# Minibinder design against a bacterial polyketide cyclase/dehydrase family protein

An arginine on a β-strand was the landmark of this site, offering a binder both a long charged side chain and backbone groups for strand-like pairing. More arginines lay nearby, around a nonpolar patch of valine, leucine and alanine. The target was a bacterial protein, possibly a single domain, of the polyketide cyclase/dehydrase and lipid transport family. Every structure and binding outcome here was computed, and nothing was measured.

Target sequence: MHPGLLGPPPTAALGPAKPAANTALATTRAQEPVRSSTRRSDFVRSVQRLVLPPGRDAAWVAREYMRWLPQALGPILRVETAGERSCIYAWPLAAPLLELTLAPARSSPDRQLLYVTGGSLADIEASARPRLEFRVVAGGETLLAAIHDFAPRLPWPIYILTQARAHLWVMRRFGRHLAQMAGLPAAA

Starting binder, 67 residues: MSEEEKEEIKEFLIEQFADSGVSEEFIKAMDEALSSDNPEALQRILVKLGGRPFIYFDDILRDVFRE

Modelled complex:
């Protein structure tokens, strides 16, 4: 690790060039008024309650999601995982549609937090730490899958009719996949 | 839905809206919707009181077992 040898990255000169700490302080100020949110924050929030297969945890679910995606969507969709980073590609595009990075310091067997760190479908600069989360609910039979603070790059009307519906369809298919695994006797 | 599950879902949802501010009215409405085990009512409360333009709560577990 090279602390102090790397000056602030050029991205620190982004727009206001304020450090993330200042942004965090701003977000902890007295409850931001929701006045004139005509942009409607354009932040997506979606929560699904899924079946958690017996003997599994959120860490397994996060890995299974990445493994399952290309199997469910055929050779057109690829997922490449390197360490804590997963990139989702749609052939023949060279740039990933989405890049998800696991946050190990904020993750545990019962909670997996993956930040959206890139991809052509995400407006990272408009987003406020966009993330995908898997969380086991008390009782161990229910899993919550959530996306929040995601700003799509597509215009809102197009997003709602296309990308949002595709996401919901994918999550419903994933939920059926998990439920089928939960109906199996103790899986090896 | 067990009492523990309702409390965990409530806690999770409050966490998701913490940056927008969570009012007493929002908490009360969410408690009511969770007690009724009605995902559509919960969806409407989260959209109306959560201050976000797109909020979706989907109970896939119920859909799978209902079909």
């Amino acid at each position: 690790m090279h602390p102090g040898l790397l000056g602030p990255p050029p991205t620190a000169a982004l727009g206001p060039a304020k450090p993330a700490a200042n942004t965090a302080l701003a977000t902890t100020r007295a409850q931001e008024p929701v006045r004139s949110s005509t942009r409607r924050s354009d932040f997506v929030r979606s929560v699904q309650r899924l079946v958690l297969p017996p003997g599994r945890d959120a860490a397994w679910v996060a890995r299974e999601y990445m493994r399952w995606l290309p199997q469910a969507l055929g050779p057109i969709l690829r997922v490449e995982t390197a360490g804590e980073r997963s990139c989702i590609y749609a052939w023949p595009l060279a740039a990933p549609l989405l890049e998800l990075t696991l946050a190990p310091a904020r993750s545990s067997p019962d909670r997996q937090l993956l930040y959206v760190t890139g991809g052509s479908l995400a407006d990272i600069e408009a987003s406020a730490r966009p993330r995908l989360e898997f969380r086991v609910v008390a009782g161990g039979e229910t899993l919550l899958a959530a996306i929040h603070d995601f700003a799509p790059r597509l215009p809102w009307p197009i997003y709602i009719l296309t990308q949002a519906r595709a996401h919901l369809w994918v999550m419903r298919r994933f939920g059926r996949h998990l439920a089928q695994m939960a109906g199996l006797p103790a899986a090896a | 839905m067990s009492e523990e599950e309702k409390e965990e879902i409530k806690e999770f949802l409050i966490e998701q809206f913490a940056d927008s501010g969570v009012s007493e009215e929002f908490i009360k409405a969410m408690d009511e919707a969770l007690s009724s085990d009605n995902p559509e009512a919960l969806q409407r409360i989260l959209v109306k009181l959560g201050g976000r333009p797109f909020i979706y709560f989907d109970d896939i577990l119920r859909d799978v077992f209902r079909e």

In the starting model, the binder's first helix lay across the target's strands, with Phe12 against target Val47, Arg135, Leu144 and Ala146. A binder loop paired its backbone with target Arg45, the landmark, and with Val47, then led into the fourth helix near target Arg172. A script chose the swaps, all in the binder, and made each design from the best design so far.

1. Per the model, binding after Y56N and F57M moved downward relative to the starting design. Tyr56 had paired its backbone with target Arg45 and Val47 and touched Leu168, while Phe57 had rested against Val47. The variant could not be placed reliably. Losing neighboring aromatic rings may have loosened the loop, but neither swap could be blamed alone, and the starting design was kept.

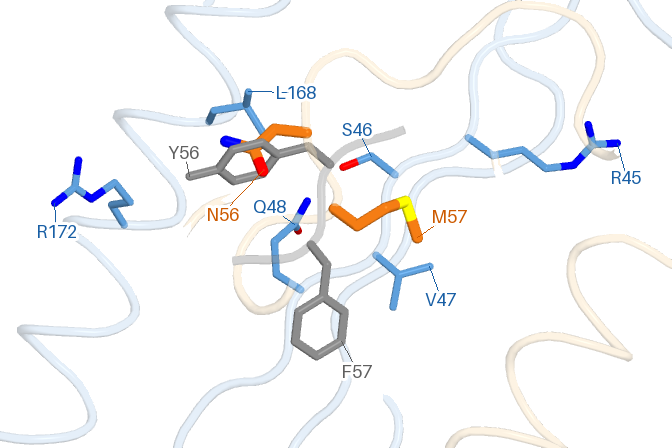
Y56N and F57M near target Arg45, Val47 and Leu168, with old side chains in gray, new ones in orange and target residues in blue. In every panel, a dashed line is a polar contact in that particular model; only those that persist from model to model count as bonds in the text.

2. The variant with Q16M, R52H and Y56N had higher predicted affinity than the starting design. Met16 gave up glutamine's hydrogen bonds to target Arg45 and His148 but stayed against both and reached Val47. His52 removed a positive charge that had sat close to Arg45, and Asn56 kept tyrosine's backbone pairing. The pose shifted, and the binder's fourth helix lost contact with target Gly175 and Ala179. Less repulsion and more nonpolar contact may both have helped, and all three swaps were carried forward.

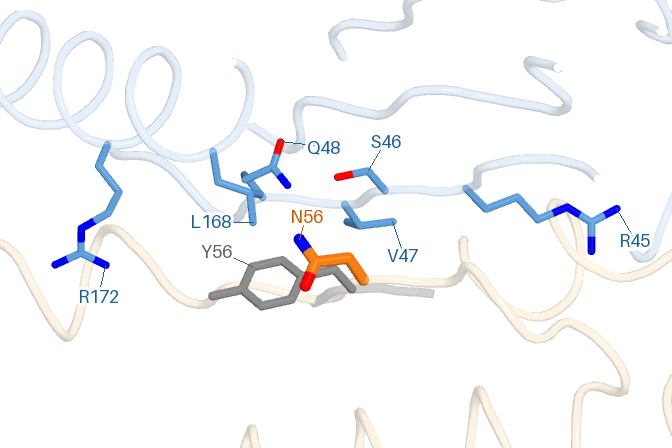
Y56N beside target Arg45, Val47 and Leu168.

3. E5M, P53I and L61I together were predicted to strongly disfavor complex formation, compared with design 2. Glu5 had formed a salt bridge with target Arg49 and a hydrogen bond with Thr142, neither of which methionine could replace. Pro53 had no steady partner, and Leu61 only grazed target Leu50. No dependable pose emerged. Glu5 was the clearest suspect, though the other swaps could have disturbed the binder's shape.

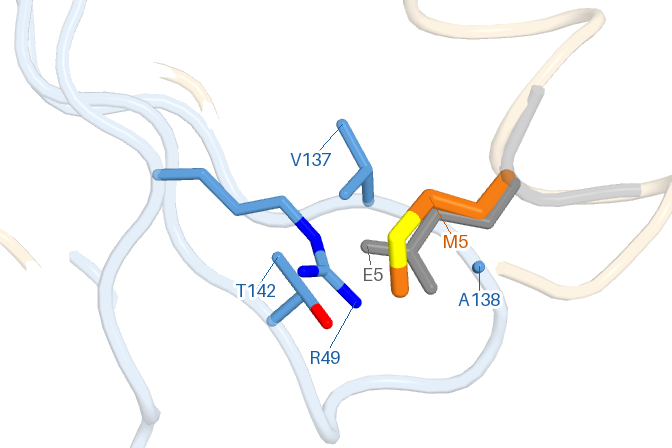
E5M near target Arg49 and Thr142, with the variant overlaid on the earlier pose.

4. The combination of E5Q, F17H and N56T amounted to a large downgrade in predicted binding from design 2. Glutamine kept the shape of Glu5 but lacked its charge for target Arg49. Histidine put a smaller, more polar ring where Phe17 had met target Arg45, and threonine added a branch beside the paired backbone at position 56. Any of these could have contributed, and the model did not settle on a complex.

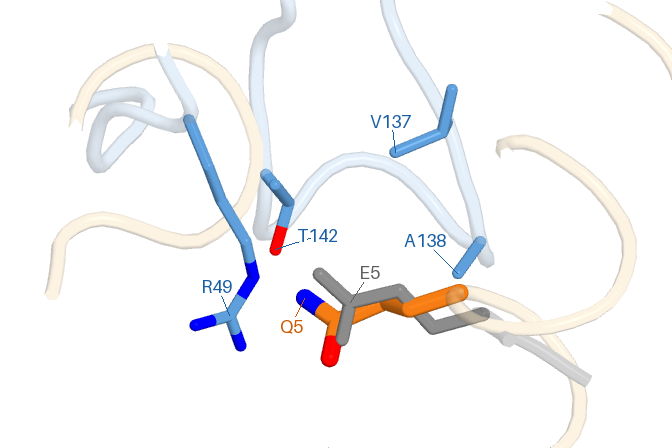
E5Q near target Arg49 and Thr142, overlaid on the earlier pose.

5. Modelled binding after E15K and I55K fell far below that of design 2. Glu15 had made a salt bridge with target Arg135, and Ile55 had leaned on target Arg45. Each swap therefore put a positive charge by an arginine. Repulsion was a reasonable explanation, although there was no trustworthy pose in which to check it.

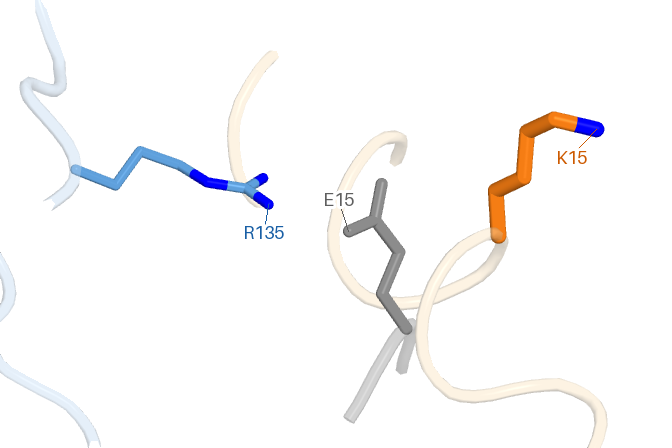
E15K beside target Arg135, overlaid on the earlier pose.

6. The I60D variant had much lower predicted affinity than design 2. Ile60, in the fourth helix, had lain against target Arg172. Aspartate might have seemed a natural partner for arginine, yet the binder could no longer be placed with confidence. This lone swap suggested that the position needed nonpolar bulk, either for the target or for the binder's own fold.

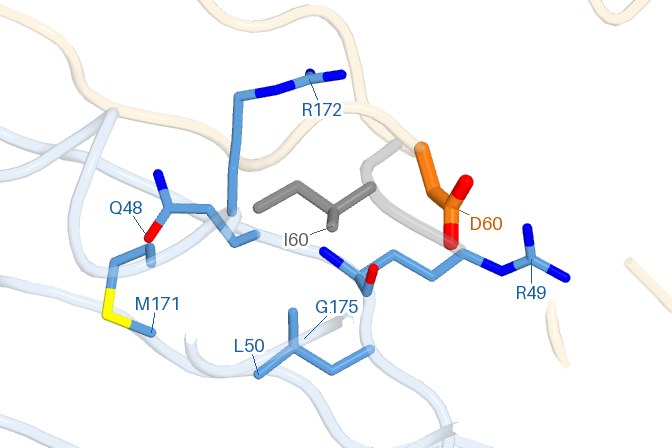
I60D near target Arg49, Leu50 and Arg172, overlaid on the earlier pose.

7. By prediction, I9P, F12H and F17L heavily disfavored complex formation relative to design 2. Ile9 had touched target Leu144, Phe12 had covered the patch around Val47 and Ala146, and Phe17 had met Arg45. The variant had no reliable pose. Proline tends to break a helix, and the other swaps shrank large nonpolar side chains, so the first helix may have lost both shape and contact surface.

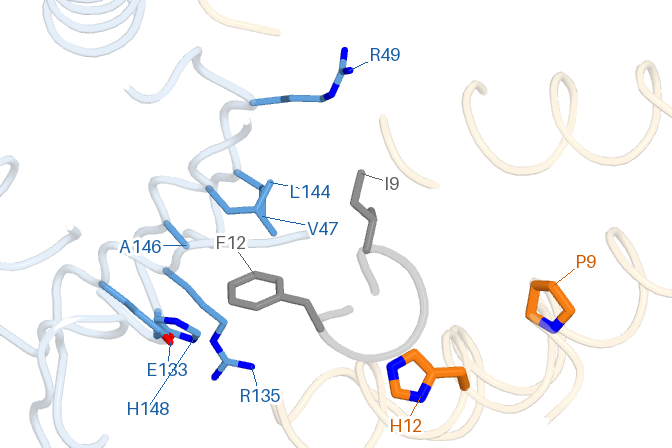
F12H and I9P over target Val47, Arg135, Leu144 and Ala146, overlaid on the earlier pose.

8. P53L with I60K was a severe downgrade to computed binding against design 2. Pro53 had no lasting target contact but may have stiffened the loop. Lysine replaced the isoleucine next to target Arg172, and the predicted placement became uncertain. Taken with I60D, this was consistent with position 60 tolerating neither charge, although P53L could have shared the blame.

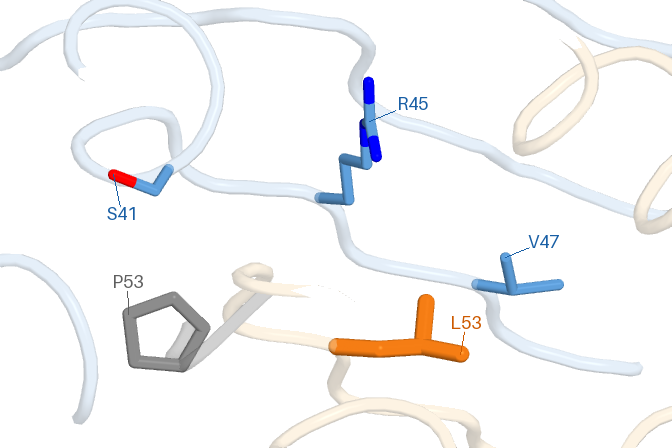
P53L near target Ser41, Arg45 and Val47, overlaid on the earlier pose.

9. According to the model, binding after F57L dropped sharply from design 2. Phe57 had rested on target Val47, and with leucine no convincing complex formed. Both residues are nonpolar, so the cause was probably one of fit, with the shorter, branched leucine filling the space poorly.

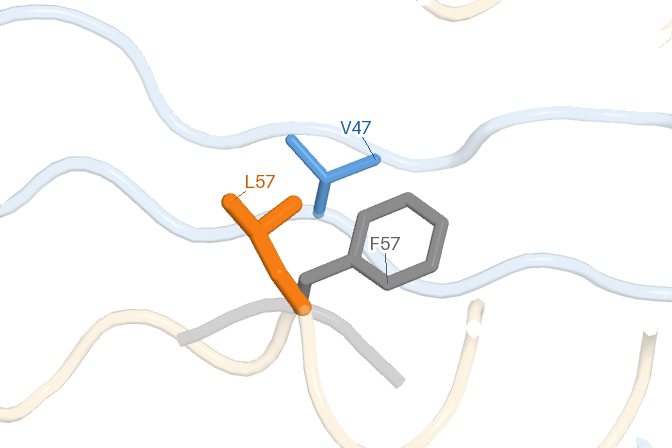
F57L next to target Val47.

10. The variant carrying D31R and F57M showed higher predicted affinity than design 2. Position 31, in the second helix, had no steady target contact before or after. Met57 kept the contact with target Val47 and added Arg45, perhaps because an unbranched, flexible chain could reach where leucine could not. An indirect effect of D31R remained possible. Both swaps were carried forward, so Y56N and F57M, unfavorable together in design 1, now coexisted in a different background.

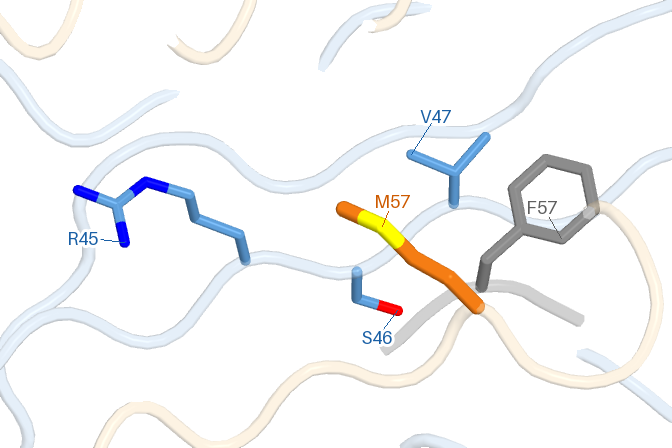
F57M against target Arg45, Ser46 and Val47.

11. E5D and D19A were computed to strongly disfavor complex formation compared with design 10. Aspartate kept the charge of Glu5 on a shorter chain, which may not have reached target Arg49 and Thr142. Asp19 had only brushed target Arg131, though alanine also removed a negative charge facing a basic surface. With no dependable pose, the two effects could not be separated.

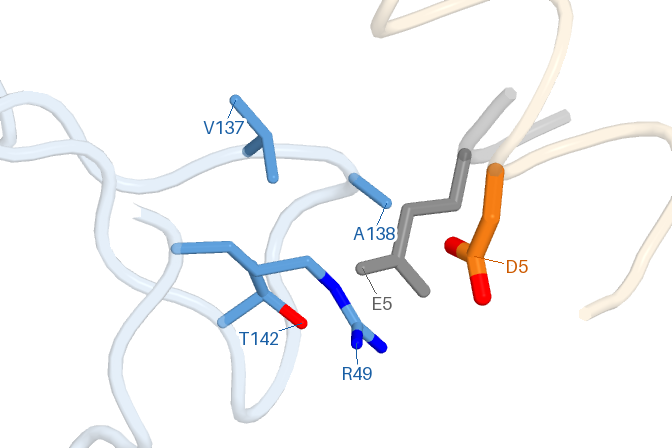
E5D near target Arg49 and Thr142, overlaid on the earlier pose.

12. E5K, M16R and G51D made a large downgrade to expected binding relative to design 10. Lysine reversed the charge that had paired with target Arg49, and arginine replaced a methionine nestled against target Arg45, Val47 and His148. Gly51 had been only lightly in touch with target Ser41 and Asp42. The model found no clear placement, plausibly because each new side chain brought a like charge near the target.

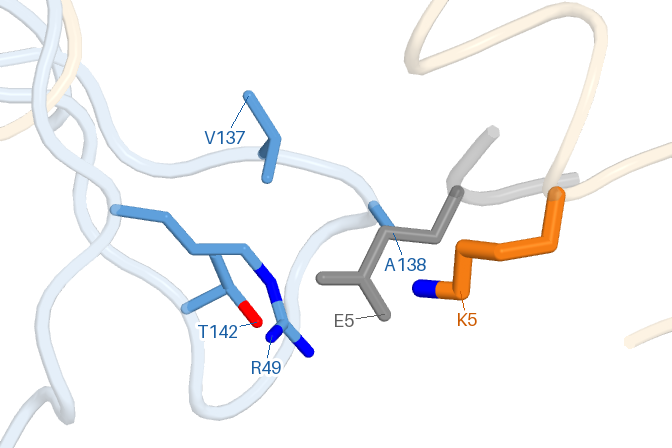
E5K near target Arg49 and Thr142, overlaid on the earlier pose.

13. In the model, binding after M16Q, H52G and N56L moved far downward from design 10. Gln16 hydrogen-bonded to target His148 but lost methionine's contacts with Arg45 and Val47. Gly52 lost histidine's contact with target Trp156. Leu56 kept the backbone pairing but gave up target Gln48 and Leu168 while gaining Ala164. The pose shifted, and binder Phe54 left target Tyr159 and Ala164. These scattered losses probably added up.

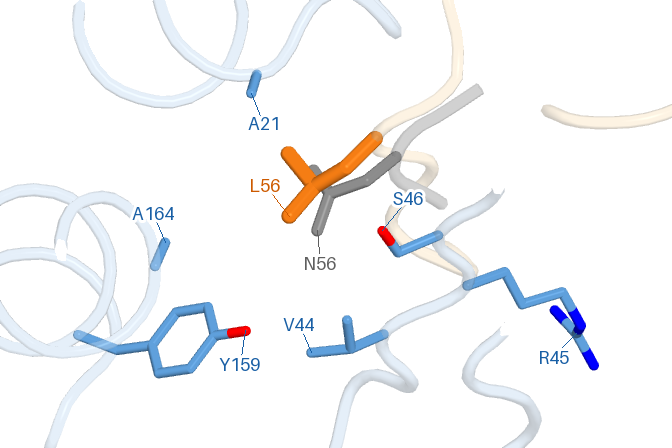
N56L near target Arg45, Ser46 and Ala164, with the old binder overlaid on the new pose.

14. The F17Y variant had higher predicted affinity than design 10. Tyrosine lay against target Arg45 just as phenylalanine had, so the contacts did not explain the gain. Its more polar ring may have suited a charged neighbor while keeping phenylalanine's full size. This became the best design so far.

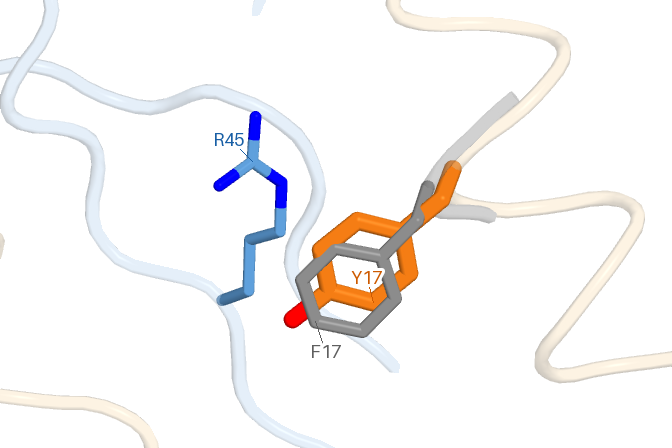
F17Y against target Arg45.

15. G51N was predicted to leave complex formation essentially unaffected relative to design 14. Gly51 had skimmed target Asp42, whereas Asn51 made a hydrogen bond with target Arg45. The new bond may only have offset the cost of shedding water or of replacing a flexible glycine. The swap was not kept.

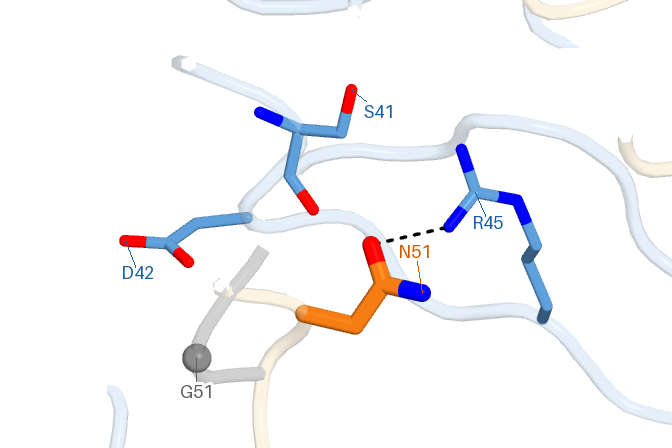
G51N near target Ser41, Asp42 and Arg45.

16. E5D on its own was a downgrade to modelled binding from design 14. Asp5 touched target Val137 but lost the salt bridge with Arg49, the hydrogen bond with Thr142 and the contact with Ala138. Binder Met1 also left Arg49. Since the charge was unchanged, the position appeared to need glutamate's reach as well.

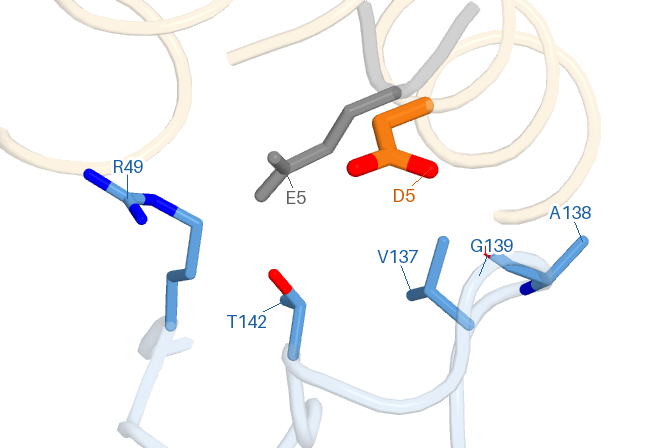
E5D near target Arg49, Val137, Ala138 and Thr142.

17. Per the model, binding after F12Y and F54M moved upward from design 14. Tyr12 kept all of phenylalanine's contacts and added hydrogen bonds to target Glu133 and His148. Met54 only grazed target Arg45, where Phe54 had met Val44, Tyr159 and Ala164. The pose shifted: binder Ile55 gained backbone bonds with target Arg45 and Ser46, while Asn56 traded its bonds to Ser46 and Val47 for one to the Ala164 backbone. The new hydroxyl and the rearranged loop could each have helped, and both swaps were kept.

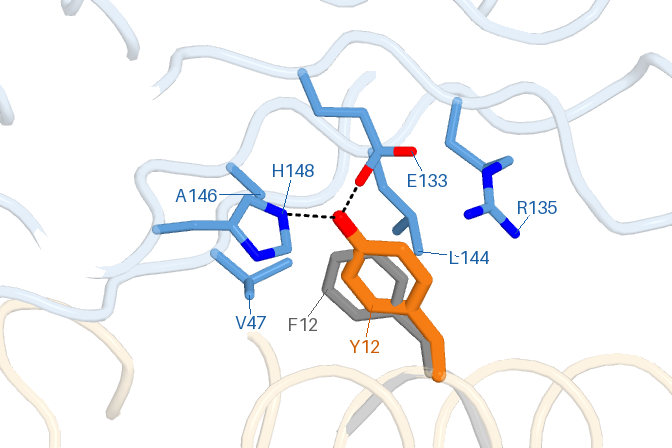
F12Y among target Val47, Glu133, Arg135 and His148, with the old binder overlaid on the new pose.

Design 17 was the best overall, with a confidently modelled interface and far better predicted binding than the start. It carried F12Y, Q16M, F17Y, D31R, R52H, F54M, Y56N and F57M.

Final binder: MSEEEKEEIKEYLIEMYADSGVSEEFIKAMREALSSDNPEALQRILVKLGGHPMINMDDILRDVFRE

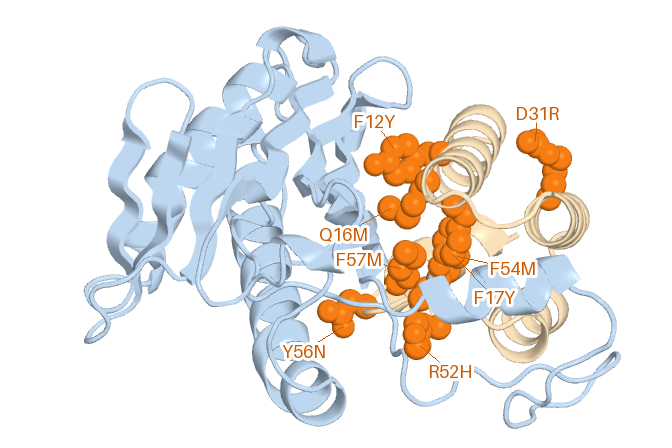
The final complex, with the target in pale blue, the binder in pale orange and side chains that differ from the start as orange spheres.

The predictions favored a binder that covered the target's nonpolar patch and met the surrounding arginines with well-placed acids. The patch at target Val47, Leu144 and Ala146 suited a large aromatic at binder position 12, where tyrosine could also reach Glu133 and His148, supported by nonpolar residues at 9 and 13. Target Arg45 suited tyrosine at 17, methionines at 16 and 57, and a loop paired with its backbone. Among the acids, binder Glu5 and Asp63 met target Arg49, Glu15 met Arg135, and Asp59 met Arg172. Position 60 favored nonpolar bulk, and in the final pose its isoleucine lay against target Val47 and Arg49.

The clearest things to avoid, each predicted from a lone swap, were a shorter acid at 5, leucine at 57 and aspartate at 60. Combined swaps also argued, less directly, against positive charges facing the target's arginines and against proline within the first helix.